Engineer: A phenylalanine sits on a strand of this target, with another aromatic patch and several acidic side chains in the same site. The protein is a type II toxin-antitoxin HicB family antitoxin from Avibacterium paragallinarum, possibly just one domain of it, and the binder is a nanobody.

The target sequence is: MIFTVAVETPQNEDQAFGMAVPALCQLNYGCFSAADTVEELLPMVTEAIRLNLESMVDDGIDLTTLHDKGYAHYKTDPDYADFDSWLLVDIDLTEYLGDKQTIAIDIPDYLLKRVDRRIAEMGNIYKTRSGFFATAAHRELYAHGNPES

The starting nanobody is: QVQLQESGGGLVQPGGSLRLSCAASGRTSNTYAMGWFRQAPGKGREFVASIKIYSGKTDYTDSVKGRFTISRDNAKNTMYLQMNNLKPEDTATYYCARRDGPGGSDDEDNYDHWGQGTQVTVSS

Folding the sequences together gives this model.
């Protein structure tokens, strides 16, 4: 996924380059970074993006809903008026989403019939057995809160 | 659940000094900036000072430049406002606030979390 990065150039030696990643600042998250030199901008913000994506996965956020509006949008957005430079960073989300795997599981026939009935009733949400079980697994993983913060 | 708690307000004579503190608790990883606002009786809440957490950039309203200094203690997750050469016009309830997004300016509408306020009174 291509992420737009907003950059604020330091105005004195007591300040660093400031960075924000707009696509990661709108889901009650914030993705920010800093660098002392131009050469550190990319590695510092790339680490910040990866840490933010990890935290979002741990919190149960669906990363497929992430949207970057593009630098042409953000550079004219009053919310980003303090930023004077822009970077584009390409991050492979496969590490966080993974590839699909086919698995075989044993499910009580009674329960599977209830699952199939629910899918038929709510087909705009689940669509398939695979969709149902993916949603259910994600919900169960976060049902008791995150064991680590 | 973000919580902000101000302390250090009080009564001081003109020309005196106070140091306000703002202790933050809860999730801090998405904090873009912290700031101080003030509200005098019968007036709107106005911006005083801000600090950007990652870059260290500060900003001040004109009436406090050179007299007030905003700072942050990284180890204690605490923001401070050092107020020197206080004037009667500085009398207000002072609020600490936290901005989670980089968006916009230091307008109060851009700040997401607020403390309860601490009273500062400058009077002879």
């Amino acid at each position: 996924m291509i992420f737009t990065v907003a950059v604020e150039t330091p105005q004195n030696e007591d300040q660093a380059f400031g960075m924000a990643v707009p696509a990661l600042c709108q889901l009650n998250y914030g993705c920010f970074s800093a660098a002392d030199t131009v050469e550190e901008l990319l590695p510092m913000v790339t680490e910040a993006i990866r840490l933010n994506l990890e935290s979002m996965v741990d919190d149960g956020i669906d990363l497929t809903t992430l949207h970057d509006k593009g630098y042409a949008h953000y550079k004219t957005d009053p919310d980003y008026a303090d930023f004077d430079s822009w970077l584009l960073v390409d991050i492979d989300l496969t590490e966080y989403l993974g590839d699909k795997q086919t698995i075989a599981i044993d499910i009580p026939d009674y329960l599977l019939k209830r699952v199939d009935r629910r899918i038929a009733e709510m087909g705009n949400i689940y669509k398939t057995r695979s969709g149902f079980f993916a949603t259910a697994a994600h919900r169960e993983l976060y049902a008791h809160g995150n064991p680590e913060s | 659940q973000v919580q902000l708690q101000e302390s250090g307000g009080g009564l001081v004579q003109p020309g005196g000094s106070l140091r306000l503190s703002c202790a933050a608790s809860g999730r801090t990883s998405n904090t873009y900036a912290m700031g101080w606002f003030r509200q005098a009786p019968g007036k709107g809440r106005e911006f005083v000072a801000s600090i950007k957490i990652y870059s260290g950039k500060t900003d001040y309203t004109d009436s406090v430049k050179g007299r007030f200094t905003i700072s942050r203690d990284n180890a204690k997750n605490t923001m401070y406002l050092q107020m020197n050469n206080l004037k009667p016009e500085d009398t207000a309830t002072y609020y600490c606030a936290r901005r989670d997004g980089p968006g916009g300016s230091d307008d109060e509408d851009n700040y997401d979390h607020w403390g309860q306020g601490t009273q500062v009174t400058v009077s002879s």

How do they meet?

Analyst: Every structure and binding outcome here comes from prediction, and nothing is measured. Numbering runs sequentially along each chain, without an antibody scheme. That phenylalanine is the target's Phe32, and the binder's Tyr32 in CDR1, Tyr54 in CDR2 and Pro102 in CDR3 all rest against it. CDR2 also reaches the target's Glu8, Ala16 and Asp82, while CDR3 meets its Asp79.

Engineer: What happens with Y32I and G101S together?

Analyst: The binder's Tyr32 lies against the target's Phe32 and Phe83, and Gly101 in CDR3 only grazes Phe32. The pair is predicted to diminish binding. No reliable pose emerges, so the new contacts are unknown. A branched isoleucine may fit the aromatic patch poorly, or serine may restrict the loop, but the two effects cannot be separated.

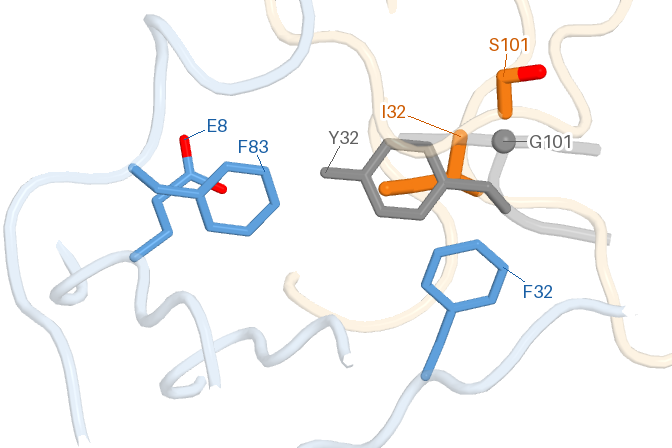
Y32I and G101S near the target's Glu8, Phe32 and Phe83, with old side chains in gray, new ones in orange and target residues in blue. In every panel, a dashed line is a polar contact in that particular model; the discussion ignores those that don't recur across predictions.

Engineer: Back on the starting design, how does N30H fare?

Analyst: The binder's Asn30, in CDR1, hydrogen bonds to the backbone of the target's Asn28. With histidine, predicted binding is unchanged. The ring keeps that bond and also leans on the target's Asn28 and Tyr29, but the extra contact apparently adds little. The edit is not kept.

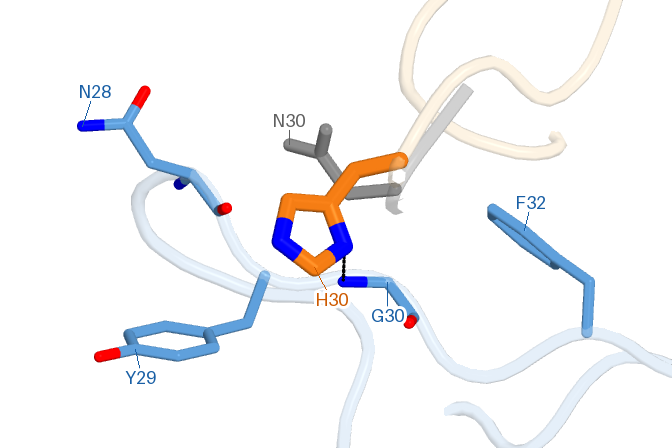
N30H beside the target's Asn28, Tyr29 and Gly30.

Engineer: What about R27H, in the same loop?

Analyst: The binder's Arg27 packs against the target's Tyr29, hydrogen bonds to its Ser55 and forms a salt bridge with its Asp59. Histidine is predicted to be tolerated, with no gain. It holds no lasting contact, and a backbone bond to the target's Asp79 shifts from the binder's Gly104 to Gly103. The arginine's contacts seem to be worth less than they look.

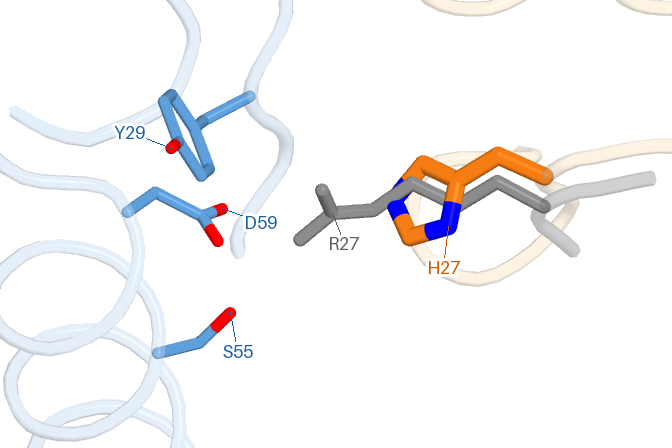
R27H with the target's Tyr29, Ser55 and Asp59.

Engineer: And R27T?

Analyst: It removes the same arginine contacts with the target's Tyr29, Ser55 and Asp59. Predicted affinity stays about level. Threonine is short and makes no stable contact, which suggests that this design does not need a long side chain here.

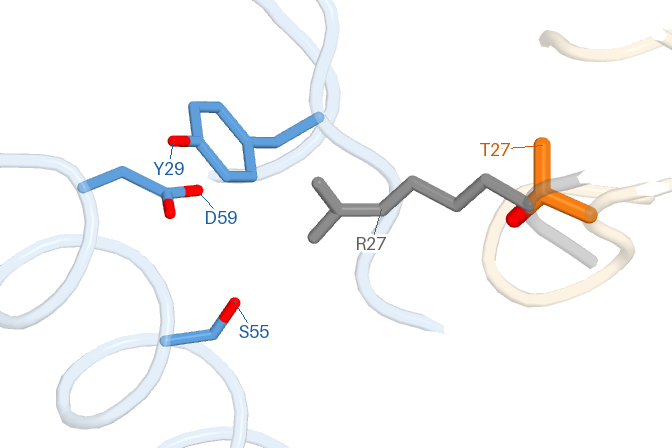
R27T and the target's Tyr29, Ser55 and Asp59.

Engineer: How does an aromatic ring do there, with R27Y?

Analyst: Again the arginine gives up its salt bridge, hydrogen bond and packing, and again predicted binding is essentially unchanged. Tyrosine finds no consistent partner, even with the target's Tyr29 in this region. The starting design remains the best design so far.

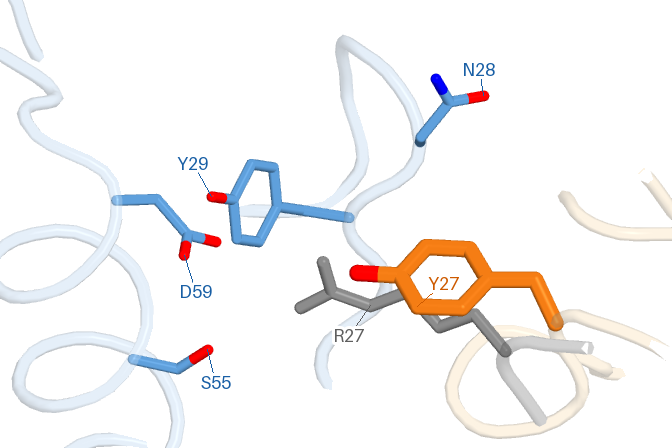
R27Y with the target's Asn28, Tyr29, Ser55 and Asp59.

Engineer: In CDR2, what do K52H and K57E do together?

Analyst: The binder's Lys52 forms salt bridges with the target's Glu8 and Asp82. Lys57 also pairs with Glu8, and packs against it and Gln15. This variant is predicted to be severely damaging, and it has no trustworthy pose. Histidine is mostly neutral and glutamate is negative, so the likely cause is lost attraction and new repulsion at an acidic patch. Neither edit can be blamed alone.

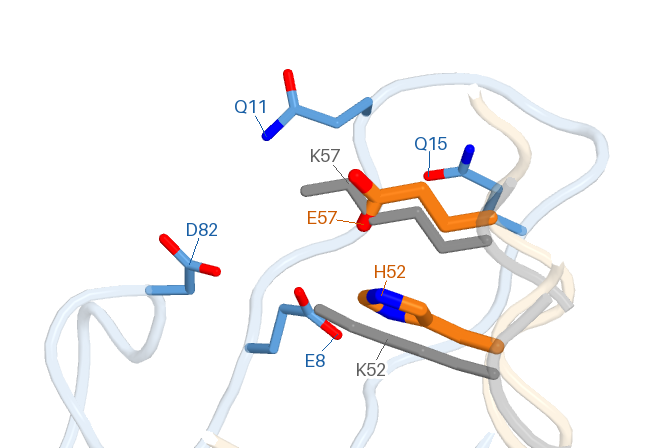
K52H and K57E near the target's Glu8, Gln15 and Asp82.

Engineer: What comes of Y32S with D100E?

Analyst: The binder's Tyr32 covers the target's Phe32 and Phe83, while Asp100 in CDR3 just brushes Phe32. Together the edits are predicted to be tolerated, though they bring no advance. Serine still touches the target's Phe32 but loses Phe83, glutamate stays marginal, and the binder's Pro102 gains contact with Asp79. So the tyrosine ring appears dispensable, at least alongside D100E, and loss of the ring alone is a weak explanation for the isoleucine variant.

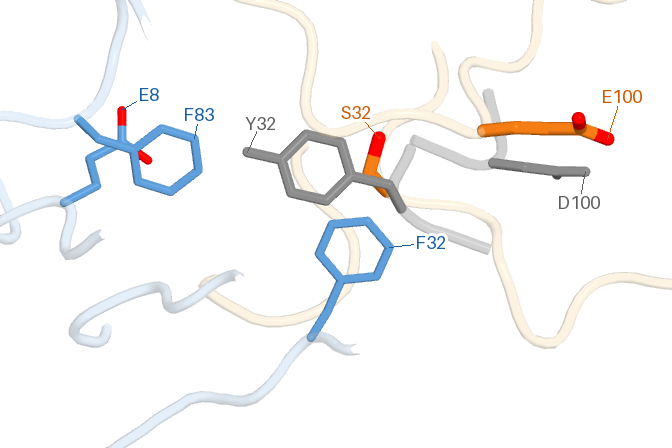
Y32S and D100E with the target's Glu8, Phe32 and Phe83.

Engineer: What does S55D do in the binder?

Analyst: The binder's Ser55, in CDR2, makes a backbone-to-backbone hydrogen bond with the target's Ala16. Predicted affinity is far lower with aspartate, and the complex cannot be placed with confidence. Such a bond requires the chains to lie close, so a larger, charged side chain may be hard to accommodate. Repulsion from the target's nearby Glu8 could add to that.

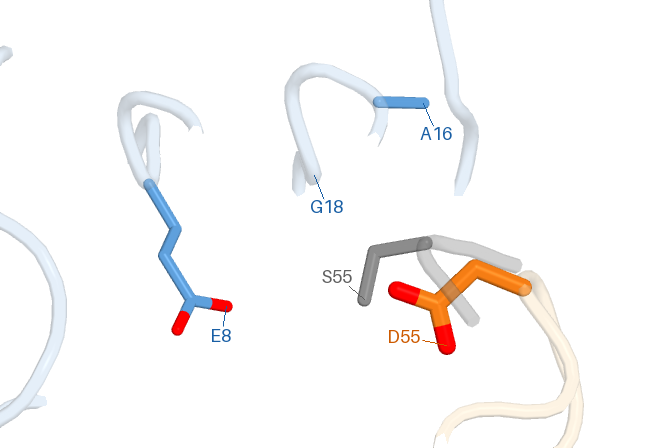
S55D near the target's Glu8, Ala16 and Gly18.

Engineer: What about reversing a charge with R27E?

Analyst: That replaces the binder arginine which pairs with the target's Asp59 and touches its Tyr29 and Ser55. Predicted binding holds about steady. Glutamate settles on no target residue, presumably because it can face the solvent and avoid Asp59.

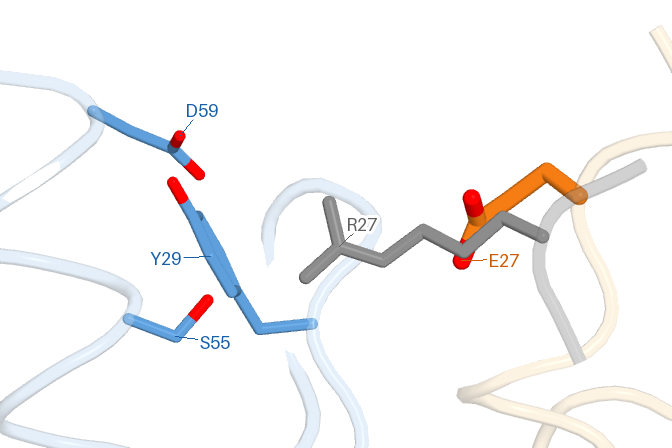
R27E with the target's Tyr29, Ser55 and Asp59.

Engineer: And a hydrophobic side chain through N30I?

Analyst: The binder's Asn30 contributes its hydrogen bond to the target's Asn28 backbone. Isoleucine is predicted to be tolerated, without benefit. The bond disappears and the side chain rests on the target's Gly30. Taken with the histidine result, this suggests a permissive position.

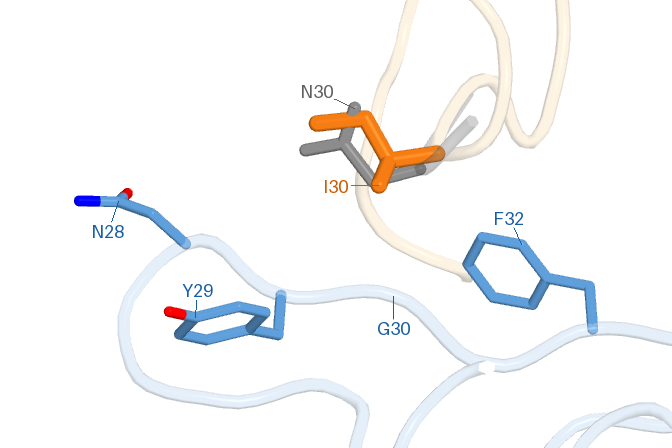
N30I beside the target's Asn28, Tyr29 and Gly30.

Engineer: How does P102I fare in CDR3?

Analyst: The binder's Pro102 nestles among the target's Ala20, Cys25, Phe32, Tyr80 and Phe83. The swap leaves predicted affinity about the same. Isoleucine touches the same residues, so nonpolar filling probably matters more than the proline ring itself. We still have the starting design as the best design so far.

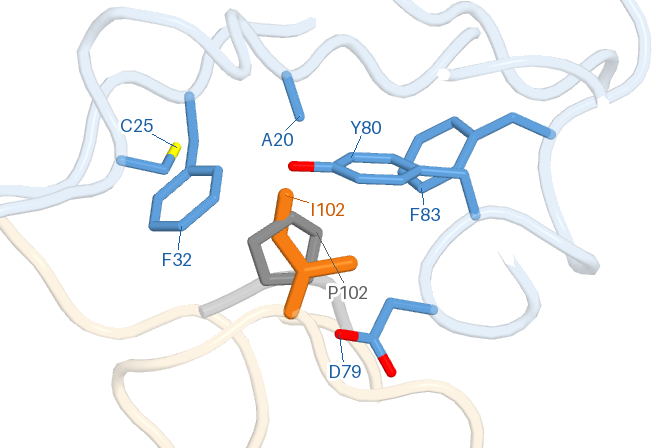
P102I among the target's Ala20, Cys25, Phe32, Tyr80 and Phe83.

Engineer: What about its neighbour, with G103A?

Analyst: The binder's Gly103 makes only slight contact with the target's Asp79. Alanine is predicted to boost binding, and this becomes the best design so far. It packs against the target's Asp79 and Tyr80, while the binder's Pro102 gives up Tyr80 and Asn30 gains packing on Asn28. A side chain here plausibly adds contact and steadies a glycine-rich loop.

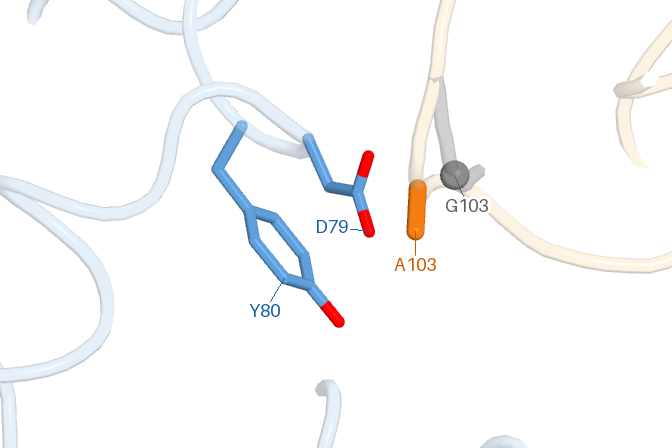
G103A next to the target's Asp79 and Tyr80.

Engineer: With Ala103 in place, what does R27Y do?

Analyst: In this design the binder's Arg27 lies against the target's Asn28 and hydrogen bonds to its backbone. Here tyrosine is predicted to diminish binding, so arginine stays. The ring hardly reaches Asn28. The same edit is neutral in the starting design, where arginine has other partners, so its cost seems to depend on the surrounding pose.

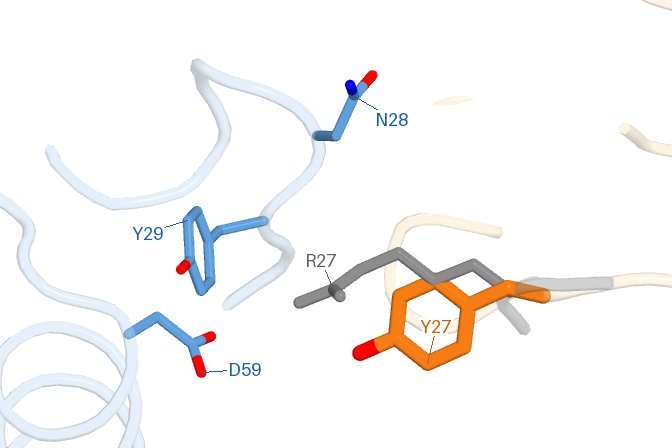
R27Y with the target's Asn28, Tyr29 and Asp59.

Engineer: What happens when G101R is added to the Ala103 design?

Analyst: The binder's Gly101 has no persistent target contact in that design. Predicted binding is improved, and Arg101 is carried forward. The arginine only skims the target's Phe32, but its neighbours shift. The binder's Pro102 regains Tyr80 and leaves Ala20 and Cys25, and Ala103 trades packing on Asp79 for a backbone hydrogen bond to it. Arginine's own contacts do not explain the gain, though a reseated CDR3 might.

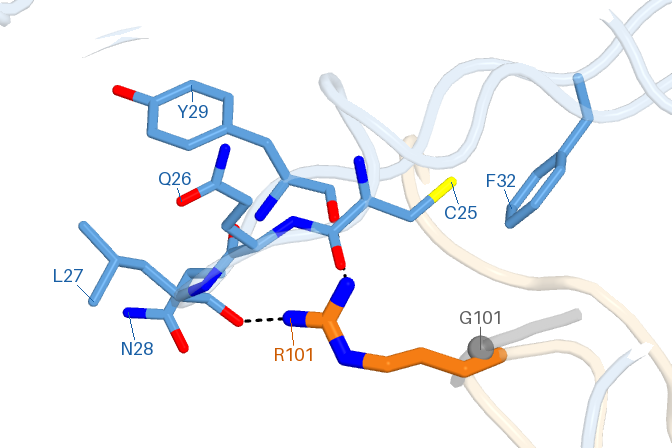
G101R with the target's Cys25 to Tyr29 loop and Phe32.

Engineer: On top of that, how do T58R and A103K fare together?

Analyst: The binder's Thr58, in CDR2, scarcely touches the target's Gln15, and Ala103 has its backbone bond to Asp79. The pair is predicted to be advantageous, and both edits enter the best design so far. Lys103 keeps the backbone bond and adds a salt bridge with Asp79, while Arg58 only grazes the target's Asp14. The salt bridge is an appealing explanation, but neither edit is isolated. In this design the binder's Arg101 also packs on the target's Cys25 and bonds to backbone in that loop.

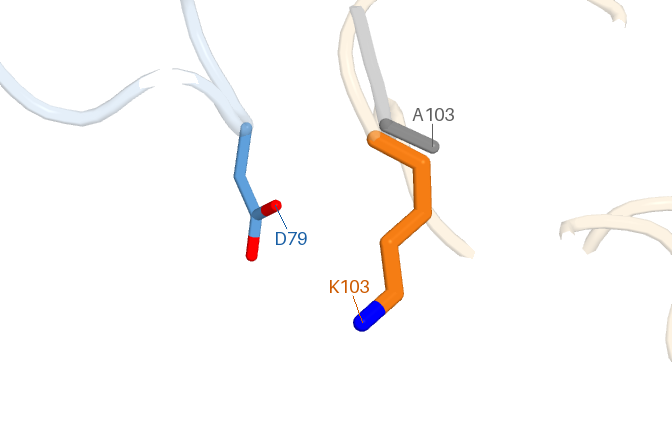
A103K beside the target's Asp79.

Engineer: What does a positive charge do in the binder's S55R?

Analyst: Ser55 still has its backbone-to-backbone bond with the target's Ala16. Predicted binding is sharply reduced, and the edit is dropped. Arginine forms a salt bridge with the target's Glu8, packs on Glu8 and Gly18, and hydrogen bonds to the Ala16 backbone. However, the binder's Lys52 loses Asp82, and Arg101 loses its packing on Cys25 and its bond to Tyr29. Since both charges fare badly here, the likely common problem is a bigger side chain disturbing a close fit.

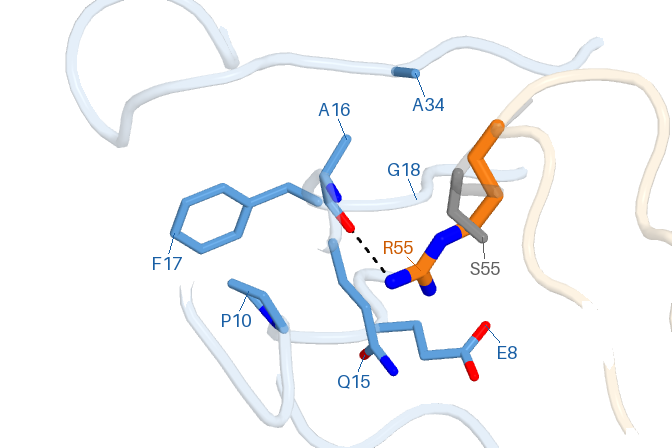
S55R with the target's Glu8, Ala16 and Gly18.

Engineer: And a larger ring with Y32W?

Analyst: The binder's Tyr32 sits on the target's Phe32 and Phe83. Tryptophan is predicted to diminish binding greatly, so tyrosine stays. The new ring keeps both contacts and reaches the target's Met19 and Ala20. The binder's Pro102 also gains Ala20 and Cys25, and Lys103 packs on Asp79. Yet Lys52 again loses Asp82, and Arg101 loses the same Cys25 and Tyr29 contacts. The bulk probably shifts the binder, and the extra packing does not make up for what is displaced.

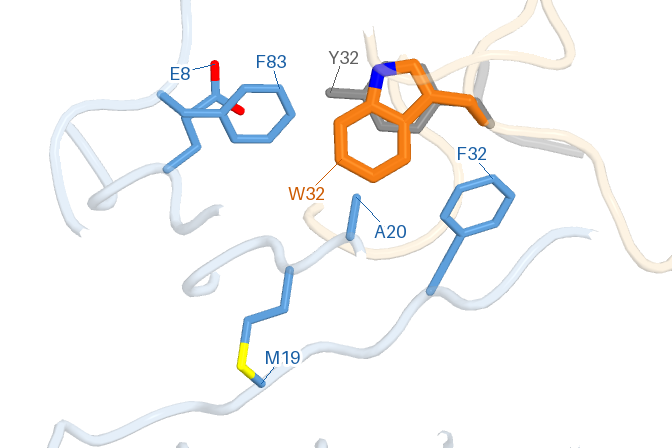
Y32W among the target's Met19, Ala20, Phe32 and Phe83.

Engineer: What about T31L next door?

Analyst: The binder's Thr31 has only a glancing contact with the target's Phe32. With leucine, predicted affinity is lower, and the edit is not kept. Leucine is just as marginal. The binder's Arg27 and Ser29 gain hydrogen bonds to the target's Asn28, but Arg101 loses its packing on Cys25 and its bonds to the Cys25 and Tyr29 backbone. The cost seems indirect, perhaps through CDR1 unsettling CDR3.

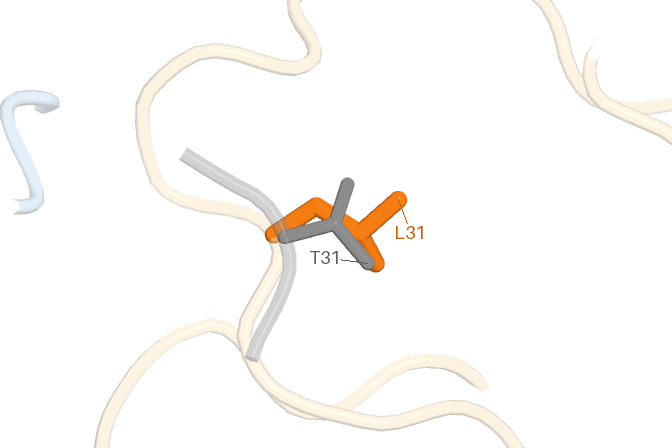
T31L, with no target residue close enough to be drawn.

Engineer: Which design comes out best overall?

Analyst: The one carrying T58R, G101R and G103K, the last reached by way of alanine. Its predicted binding is much improved over the start, and its interface is modelled with confidence.

Its sequence is: QVQLQESGGGLVQPGGSLRLSCAASGRTSNTYAMGWFRQAPGKGREFVASIKIYSGKRDYTDSVKGRFTISRDNAKNTMYLQMNNLKPEDTATYYCARRDRPKGSDDEDNYDHWGQGTQVTVSS

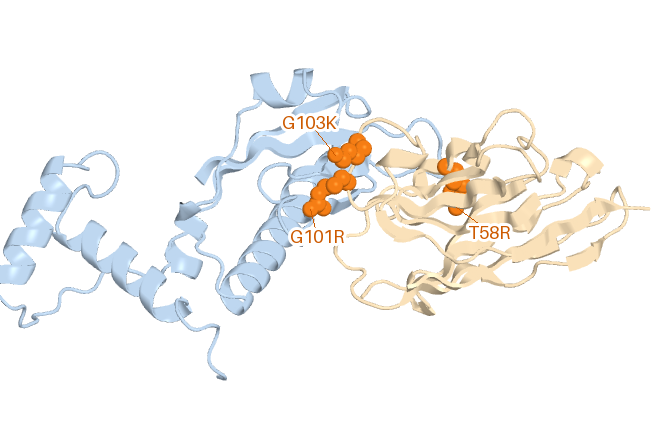
The whole final complex, with the target in pale blue, the binder in pale orange and side chains that differ from the start as orange spheres.

Engineer: So what does this target want from a binder?

Analyst: The predictions favor nonpolar cover for its aromatic patch and positive charges for its acidic residues. The binder's Tyr32, Tyr54 and Pro102 cover the target's Phe32, with Tyr32 and Pro102 also reaching Phe83. Isoleucine serves at 102 in the starting design, and Tyr54 is never varied. Lys52 pairs with the target's Glu8 and Asp82, and is best kept together with Lys57. The binder's position 55 favors a small serine, with its backbone bonded to the target's Ala16.

In CDR3, the predictions favor Arg101, which in the final design bonds to the backbone of the target's Cys25, Leu27 and Tyr29. They also favor a side chain at 103, either alanine or, together with Arg58, lysine. The backbones of Lys103 and Gly104 hold the target's Asp79.

The binder's positions 27 and 30 are permissive in the starting design, though arginine is preferred to tyrosine at 27 once Ala103 is present. The predictions argue against aspartate or arginine at 55, tryptophan at 32, leucine at 31, and the pairs Y32I with G101S and K52H with K57E. Above all, they disfavor added bulk that gains local contacts while loosening those of Arg101 and Lys52.